A tryptophan sits on a strand of the GIY-YIG domain-containing protein from Atribacterota, offering a broad aromatic ring on a surface rich in charged side chains. That protein was the target for a 67-residue minibinder. All structures and binding effects described here were predicted by computation, and none was measured.

Target sequence: MEATYVLAIKIFEDFKTIVGKLGEISFREGYYIYVGSARGCLETRLRRHLRKDKKIYWHIDYLLENEKVWVSQIWAIPKSIECEIANVFNKELSCEIVKKGFGSSDCNCLTHLFYIKNKKKAESILKEIGFSEIIDLNFKISINK

Starting binder: QDKIRIVYLTFYDDDGNEVTMGLDVRESKIPEFKRAREELSKSFSPDTSSAEIARELYRLRNEFRNQ

A model of the two together, with the target as the first chain:
């Protein structure tokens, strides 16, 4: 079963890192959206994205290994529409393109990683298309504010 | 043999959004890690930024990964 998934990612502080052959990329603090796909074990793929200290394979792995980078939300749909969703985000969100070619080797999309200013609009688009939020929590920490 | 296990850790950022990360910890150290995490959380105050919380939780993982 093929699936398309979307990661909402929080970066807590500015940093720079080398992302394979894309070279050095500067990441700003804030929210990002990553679009990917899975053939088969969706849950295994998503759990891999949530963990640190793993063998680097995709562009997104270079980002997710960093201590400043944490996943905020996961959405999925049991359809093969990765490129379609990336194009929708490019058109419908006032987002910055972080790096051309990031995560888009399987299609002619400009990028699959977006810096976003309106997280609620991105969530609304996903719900309208039919994505389901995936919740996979083992622990919670309540921080007094 | 002391296997590596994934412990999923969740907290809320300063915007009230939930964030989650899977932390690799040695299986034999999981009970100690959980106790240390609880103790670390007591040191956080309303003034502790979510960025500092994220850094401290990752530092804690490193302690129990490298022992």
């Amino acid at each position: 079963m093929e699936a398309t998934y979307v990661l909402a990612i929080k970066i807590f502080e500015d940093f720079k890192t080398i992302v394979g052959k894309l070279g050095e990329i500067s990441f700003r603090e804030g929210y990002y959206i990553y679009v990917g796909s899975a053939r088969g074990c969706l849950e295994t793929r998503l759990r891999r994205h949530l963990r640190k200290d793993k063998k680097i394979y995709w562009h997104i792995d270079y980002l997710l290994e960093n201590e400043k980078v944490w996943v905020s939300q996961i959405w999925a749909i049991p359809k093969s529409i990765e490129c379609e969703i990336a194009n929708v985000f490019n058109k419908e969100l006032s987002c910055e393109i972080v790096k051309k070619g990031f995560g888009s080797s399987d299609c002619n999309c400009l990028t699959h990683l977006f810096y976003i200013k309106n997280k609620k609009k991105a969530e609304s688009i996903l719900k309208e298309i039919g994505f389901s939020e995936i919740i996979d929590l083992n622990f919670k920490i309540s921080i007094n504010k | 043999q002391d296997k590596i296990r994934i412990v999923y850790l969740t907290f809320y950022d300063d915007d009230g959004n939930e964030v989650t990360m899977g932390l690799d910890v040695r299986e034999s150290k999981i009970p100690e890690f959980k106790r240390a995490r609880e103790e670390l959380s007591k040191s956080f105050s309303p003034d502790t930024s979510s960025a500092e919380i994220a850094r401290e939780l990752y530092r804690l993982r490193n302690e129990f990964r490298n022992q």

Each variant was made from the best design so far, called the parent. Substitutions always refer to the binder.

## Positions 10 and 37

The first variant changed Thr10 to Ser in the first strand and Arg37 to Glu in the first helix. The verdict was a large predicted gain. The starting binder had no reliable placement on the target. Now Ser10 lay against target Lys140 and formed backbone hydrogen bonds with Ile141 and Ile143, as paired strands do, while Glu37 rested on target Ile143. Either substitution could have been responsible, and both were carried forward.

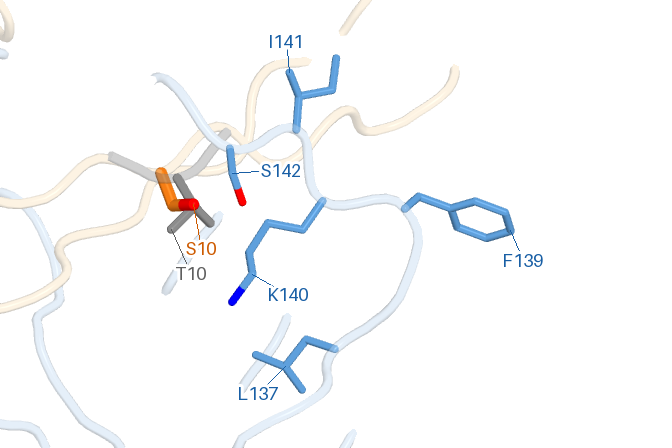
Thr10 to Ser near target Lys140 and Ile141, with the old side chain gray, the new one orange and target residues blue. Dashes in these pictures mark polar contacts in a single prediction; the description keeps to bonds found in a majority of the models.

## Positions 13 and 50

Changing Asp13 to Tyr and Ser50 to Trp made for a worse predicted binder. On the first strand, Asp13 had formed a salt bridge with target Lys10 and a hydrogen bond to Tyr31, whereas tyrosine only grazed target Ile143. In the second helix, Trp50 touched target Phe12 as serine had. The binder shifted, plausibly because it had lost an anchoring carboxylate, and the parent stayed.

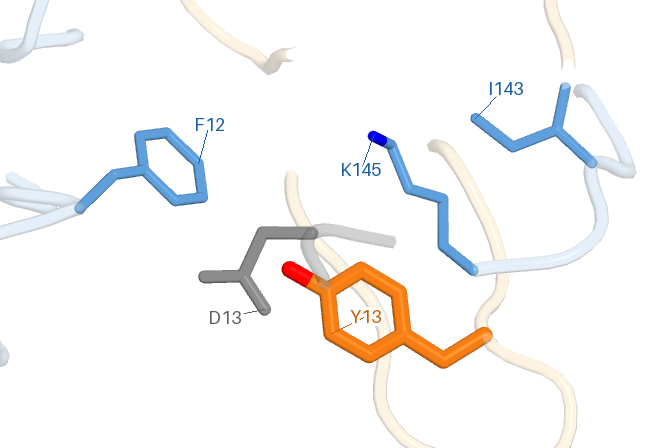
Asp13 to Tyr near target Phe12 and Ile143, with the parent overlaid on the variant's pose.

## Positions 7 and 15

With Val7 to Tyr and Asp15 to Met, predicted affinity fell sharply. Val7, on the first strand, had only brushed target Ile141, but the loop residue Asp15 had engaged target Lys10 and Tyr31. Methionine cannot replace that salt bridge, and tyrosine needs more room than valine. The variant could not be placed reliably, so the cause remained open.

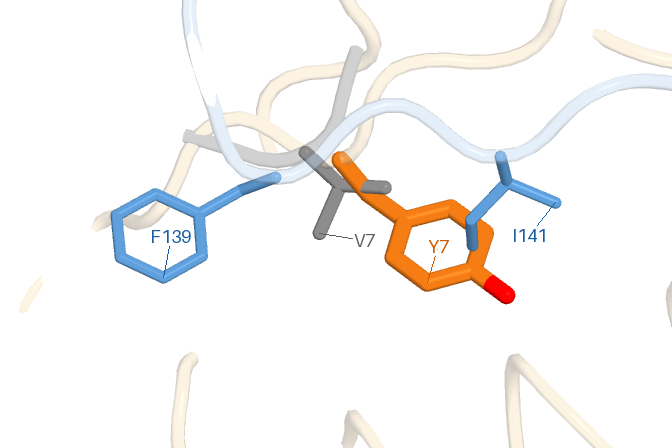
Val7 to Tyr, overlaid on the parent's pose beside target Phe139 and Ile141.

## Positions 18, 37 and 53

Next came Glu18 to Asp, Glu37 to Trp and Ile53 to Gln. The verdict was a large predicted loss, with no dependable binding mode. On the second strand, Glu18 had made a backbone hydrogen bond to target Ser72 and a salt bridge with Lys140. The helix residues Glu37 and Ile53 had touched target Ile143 and Lys145, respectively. Shorter reach, added bulk or lost hydrophobic packing could each have contributed.

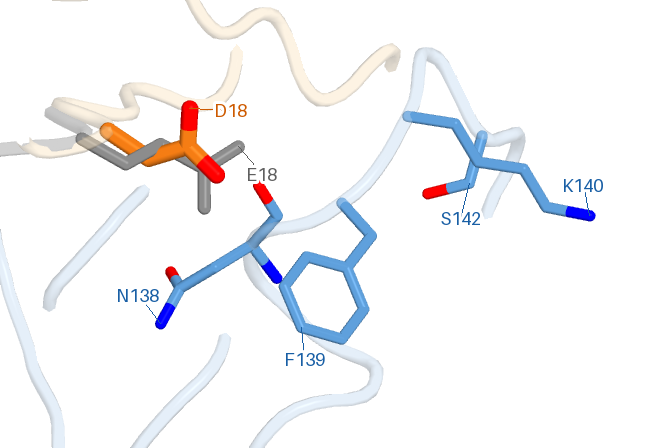
Glu18 to Asp near target Lys140 and Ser142.

## Positions 17 and 18

Against the target, Asn17 to Val and Glu18 to His made for a far worse modelled binder, with no trustworthy pose. The second-strand residue Asn17 had hydrogen-bonded to target Tyr31 and leaned on Lys119. Valine has no polar side chain for that bond, and histidine lacks the negative charge that had paired with target Lys140. Either loss may have mattered.

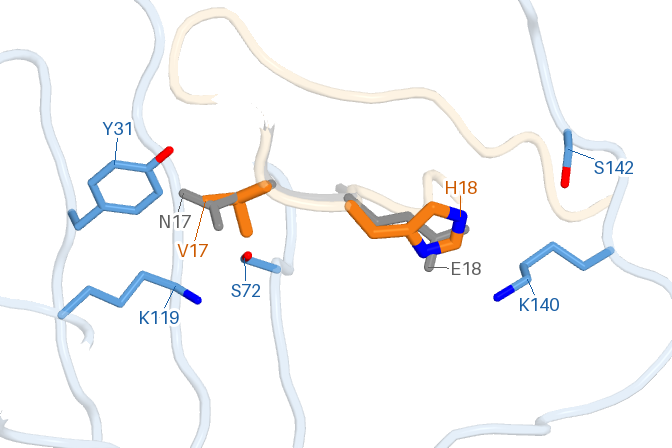
Asn17 to Val and Glu18 to His, overlaid on the parent's pose near target Tyr31, Ser72 and Lys140.

## Positions 21, 24 and 61

Met21 to Val, Asp24 to Tyr and Arg61 to Gln sent predicted affinity down. On the second strand, residue 21 kept target Trp70 but traded Lys52 for Phe12. Tyr24 removed a like-charge encounter with target Asp53 and lay against Leu50 and Arg51. Gln61, in the second helix, reached target Trp70, whereas arginine had lacked a steady partner. These contacts looked reasonable, but the binder shifted and its Tyr8 left target Leu50 and Lys140, perhaps outweighing them.

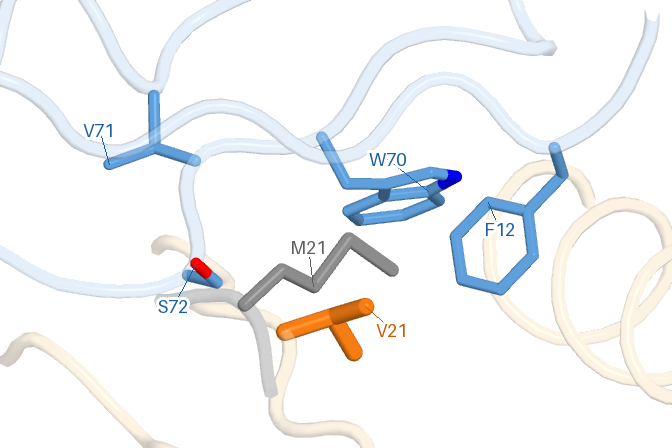
Met21 to Val near target Phe12 and Trp70, with the parent overlaid on the variant's pose.

## Positions 10 and 20

Ser10 to Thr was paired with Thr20 to Tyr, and the prediction was a large loss. Thr10 made no lasting target contact. Tyr20 rested on target Ser72, giving up threonine's backbone pairing with Val71, and binder Gly22 lost its backbone bond to target Lys52. Both strands thus lost backbone bonds, a likely reason for the drop.

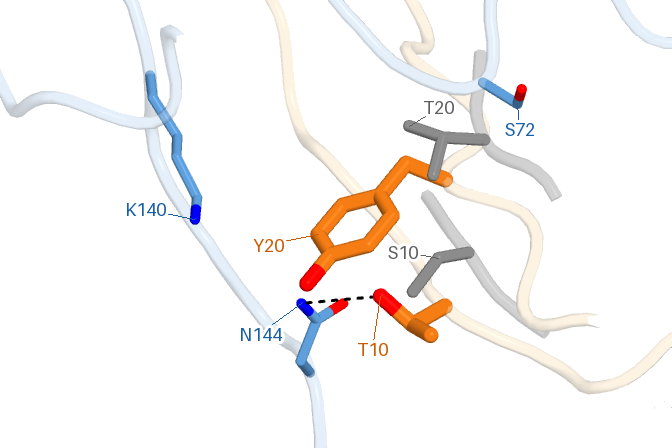
Thr20 to Tyr and Ser10 to Thr near target Ser72 and Lys140, with the parent overlaid on the variant's pose.

## Positions 10 and 61

Ser10 to Trp and Arg61 to Lys left predicted binding about unchanged. Trp10 still touched target Lys140 but lacked serine's backbone bonds. Lys61 gained a salt bridge with target Asp53, and binder Asp24 gained one with target Arg51. The new charge pairs may have offset the lost bonds. The parent was retained.

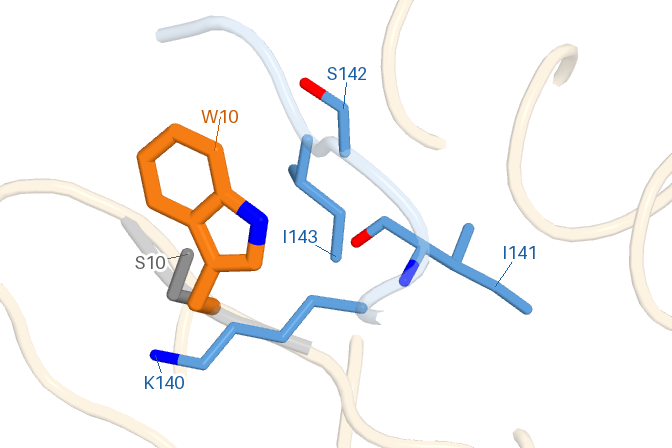
Ser10 to Trp beside target Lys140, Ile141 and Ile143.

## Positions 11, 12 and 51

With Phe11 to Ile, Tyr12 to Thr and Ala51 to Gly, predicted affinity stayed roughly flat. On the first strand, Ile11 kept target Trp70 and Ile143 but lost Phe12, while Thr12 made glancing contacts where tyrosine had no steady ones. In the second helix, Gly51 scarcely reached target Phe12, on which alanine had rested. Binder Asp24 again paired with target Arg51, possibly compensating for the thinner packing. None of the three was kept.

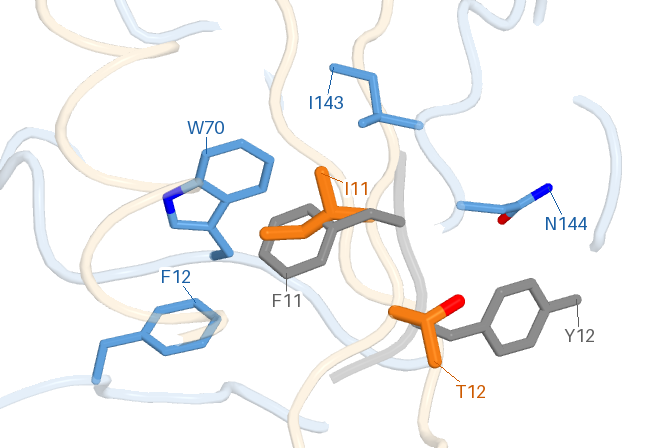
Phe11 to Ile and Tyr12 to Thr near target Phe12, Trp70 and Ile143.

## Positions 9 and 24

This variant combined Leu9 to Tyr with Asp24 to Tyr. The verdict was a large predicted loss, without a credible pose. Leu9, on the first strand, had packed against target Ile141, and a larger, more polar ring may have fitted poorly. Tyr24 had now appeared in two losing variants, though never alone.

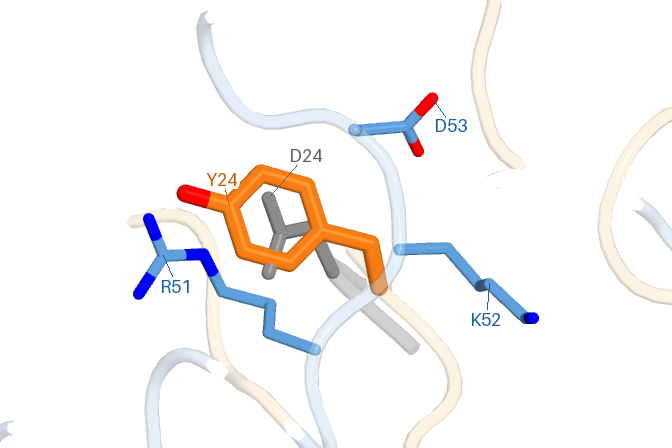
Asp24 to Tyr, overlaid on the parent's pose beside target Arg51, Lys52 and Asp53.

## Positions 9 and 18

Leu9 to Ala and Glu18 to Arg made for a weaker predicted binder. Ala9 still touched target Ile141 and added Ile143. Arg18 hydrogen-bonded to target Ser142 in place of glutamate's links to Ser72 and Lys140, and binder Phe11 came off target Trp70. Reversing a charge near a lysine may have hurt, as may the lost aromatic packing.

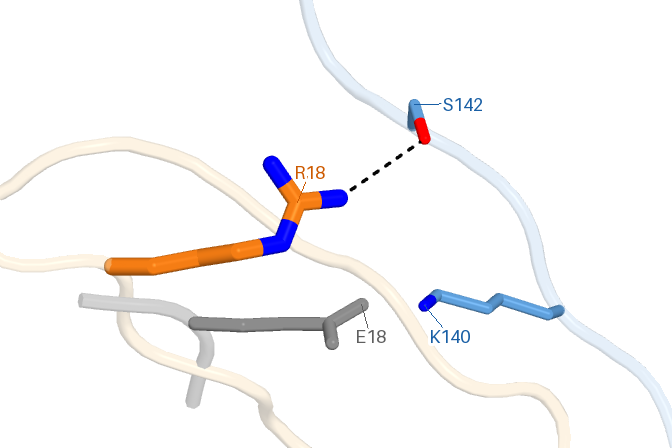
Glu18 to Arg near target Lys140 and Ser142.

## Positions 6 and 41

Ile6 to Gln and Ser41 to Tyr moved predicted affinity up. On the first strand, Ile6 had simply rested against target Arg51. Gln6 lay along target Arg47 and Arg51, hydrogen-bonding to Arg51 and to the backbone of Arg47. An amide both donates and accepts hydrogen bonds, which suits such a polar patch.

Binder Asp24 also paired with target Arg51, while several first-strand contacts with target Lys140 and Ile141 disappeared. In the first helix, Tyr41 lost serine's faint touch on target Ile143 and Asn144. Gln6 therefore seemed the likelier contributor, though it was not tested alone. Both entered the new parent.

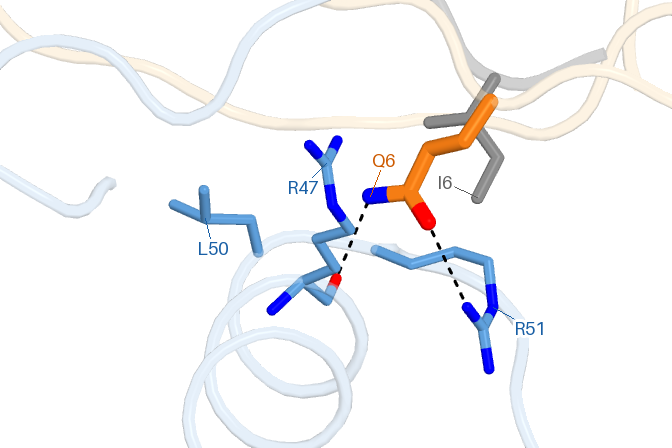
Ile6 to Gln beside target Arg47, Leu50 and Arg51.

## Positions 9 and 21

Leu9 to Val and Met21 to Val were tried together, and the verdict was a large computed loss. Both positions still touched target Trp70, and residue 21 kept target Lys52, so their own contacts did not explain it. Elsewhere, binder Gln6 lost its hydrogen bonds and Asp24 moved close to the like charge of target Asp53. The shorter side chains may have changed how the strands sat.

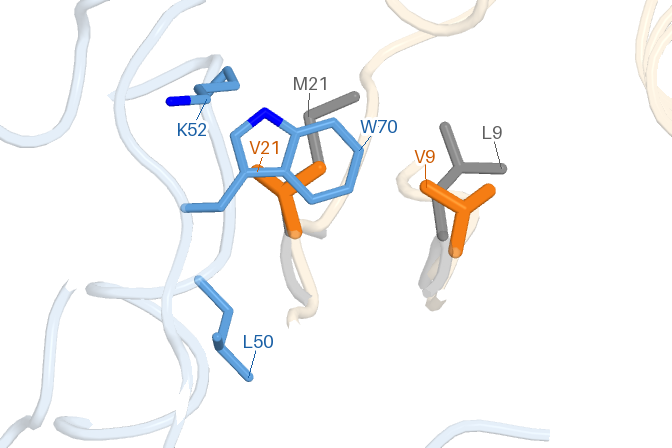
Met21 to Val and Leu9 to Val near target Leu50, Lys52 and Trp70.

## Positions 22 and 58

Gly22 to Val and Tyr58 to Lys made for a far worse predicted binder that could not be placed reliably. On the second strand, Gly22 had formed backbone bonds with target Leu50 and Lys52, a close approach that valine might obstruct. In the second helix, Tyr58 had lain against target Lys52 and Glu67, and lysine replaced its flat ring with a flexible, charged chain.

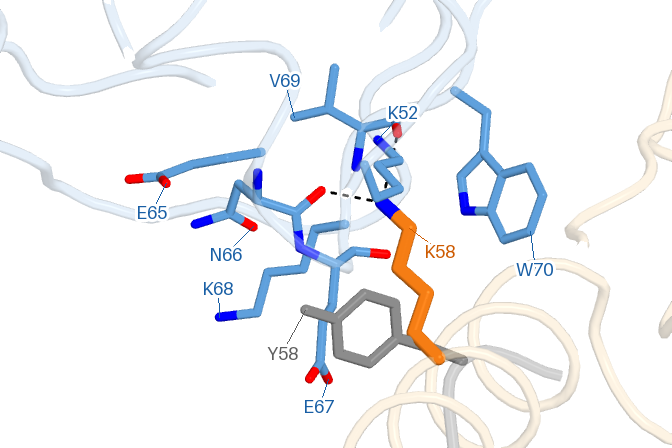
Tyr58 to Lys near target Lys52, Glu67 and Trp70.

## Positions 12, 18 and 65

With Tyr12 to Lys, Glu18 to Gln and Arg65 to Lys, predicted affinity rose. Residue 12 had no steady target contact before or after. Gln18 kept the backbone bond to target Ser72, and the parent's glutamate had already lost its salt bridge. In the second helix, Lys65 merely touched target Asp53, where arginine had formed a salt bridge. The contacts did not explain the gain. All three substitutions were carried forward.

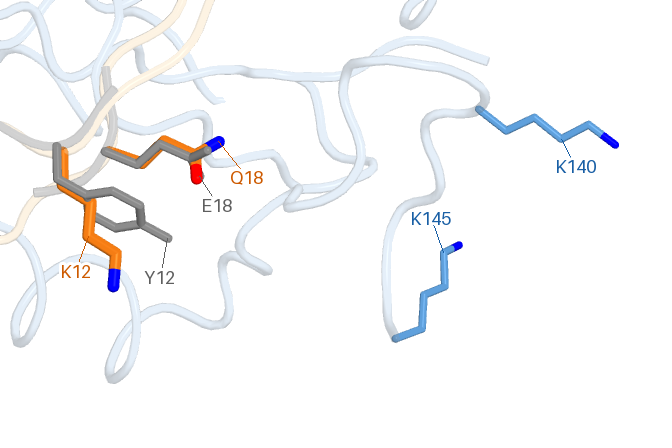
Glu18 to Gln and Tyr12 to Lys, with target Lys140 and Lys145.

## Positions 8 and 58

Tyr8 to Trp was combined with Tyr58 to Leu. The verdict was a large predicted loss. On the first strand, Tyr8 had hydrogen-bonded to target Arg47. Tryptophan kept the contact with target Leu50 but bonded to the backbone of Phe139 instead, and binder Gln6 lost its hydrogen bonds. Leu58 still touched target Glu67. Disruption around target Arg47 was a plausible cause, although losing the ring at 58 could also have mattered.

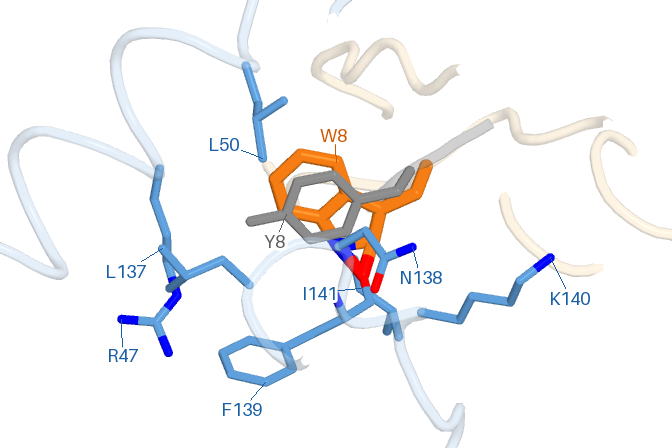
Tyr8 to Trp near target Arg47, Leu50 and Phe139.

## What the target wanted

The best design was the parent that emerged from the substitutions at 12, 18 and 65. It carried Gln6, Ser10, Lys12, Gln18, Glu37, Tyr41 and Lys65, and was predicted to bind far better than the start, with a confidently modelled interface.

Final binder: QDKIRQVYLSFKDDDGNQVTMGLDVRESKIPEFKRAEEELYKSFSPDTSSAEIARELYRLRNEFKNQ

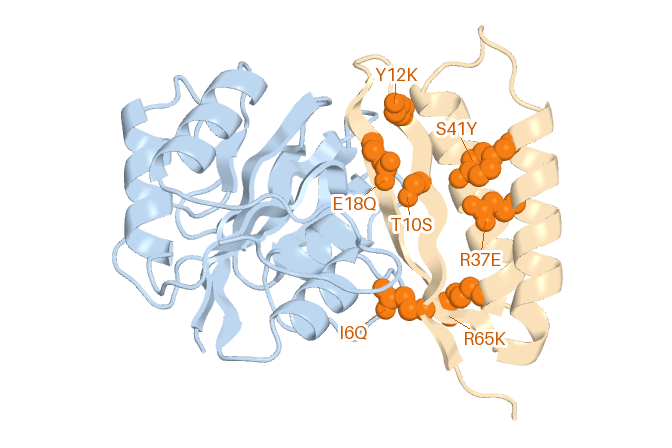
The final complex, with the target pale blue, the binder pale orange and side chains that differ from the start as orange spheres.

The predictions favored hydrophobic cover over target Trp70 and Phe12, supplied by binder Leu9, Phe11, Val19, Met21, Ala54 and Leu57. Alongside it, the backbone of binder Thr20 paired with target Val71, and that of Gly22 with target Leu50 and Lys52.

Around this center, they favored matched polar groups: an amide at binder position 6 and a tyrosine at 8 for the patch around target Arg47, and Asp13, Asp15 and Asn17 for the patch formed by target Lys10 and Tyr31. Binder Asp24, Arg55 and Arg61 met opposite charges on target Arg51, Glu13 and Asp53, respectively.

Because substitutions always came in groups, the warnings are tentative. The predictions disfavored variants that shortened Leu9 or Met21, added bulk at 8, 9, 20 or 22, removed the acids at 13, 15 or 24, or replaced Tyr58. They leaned toward keeping the hydrophobic center and backbone pairing intact while refining the polar rim.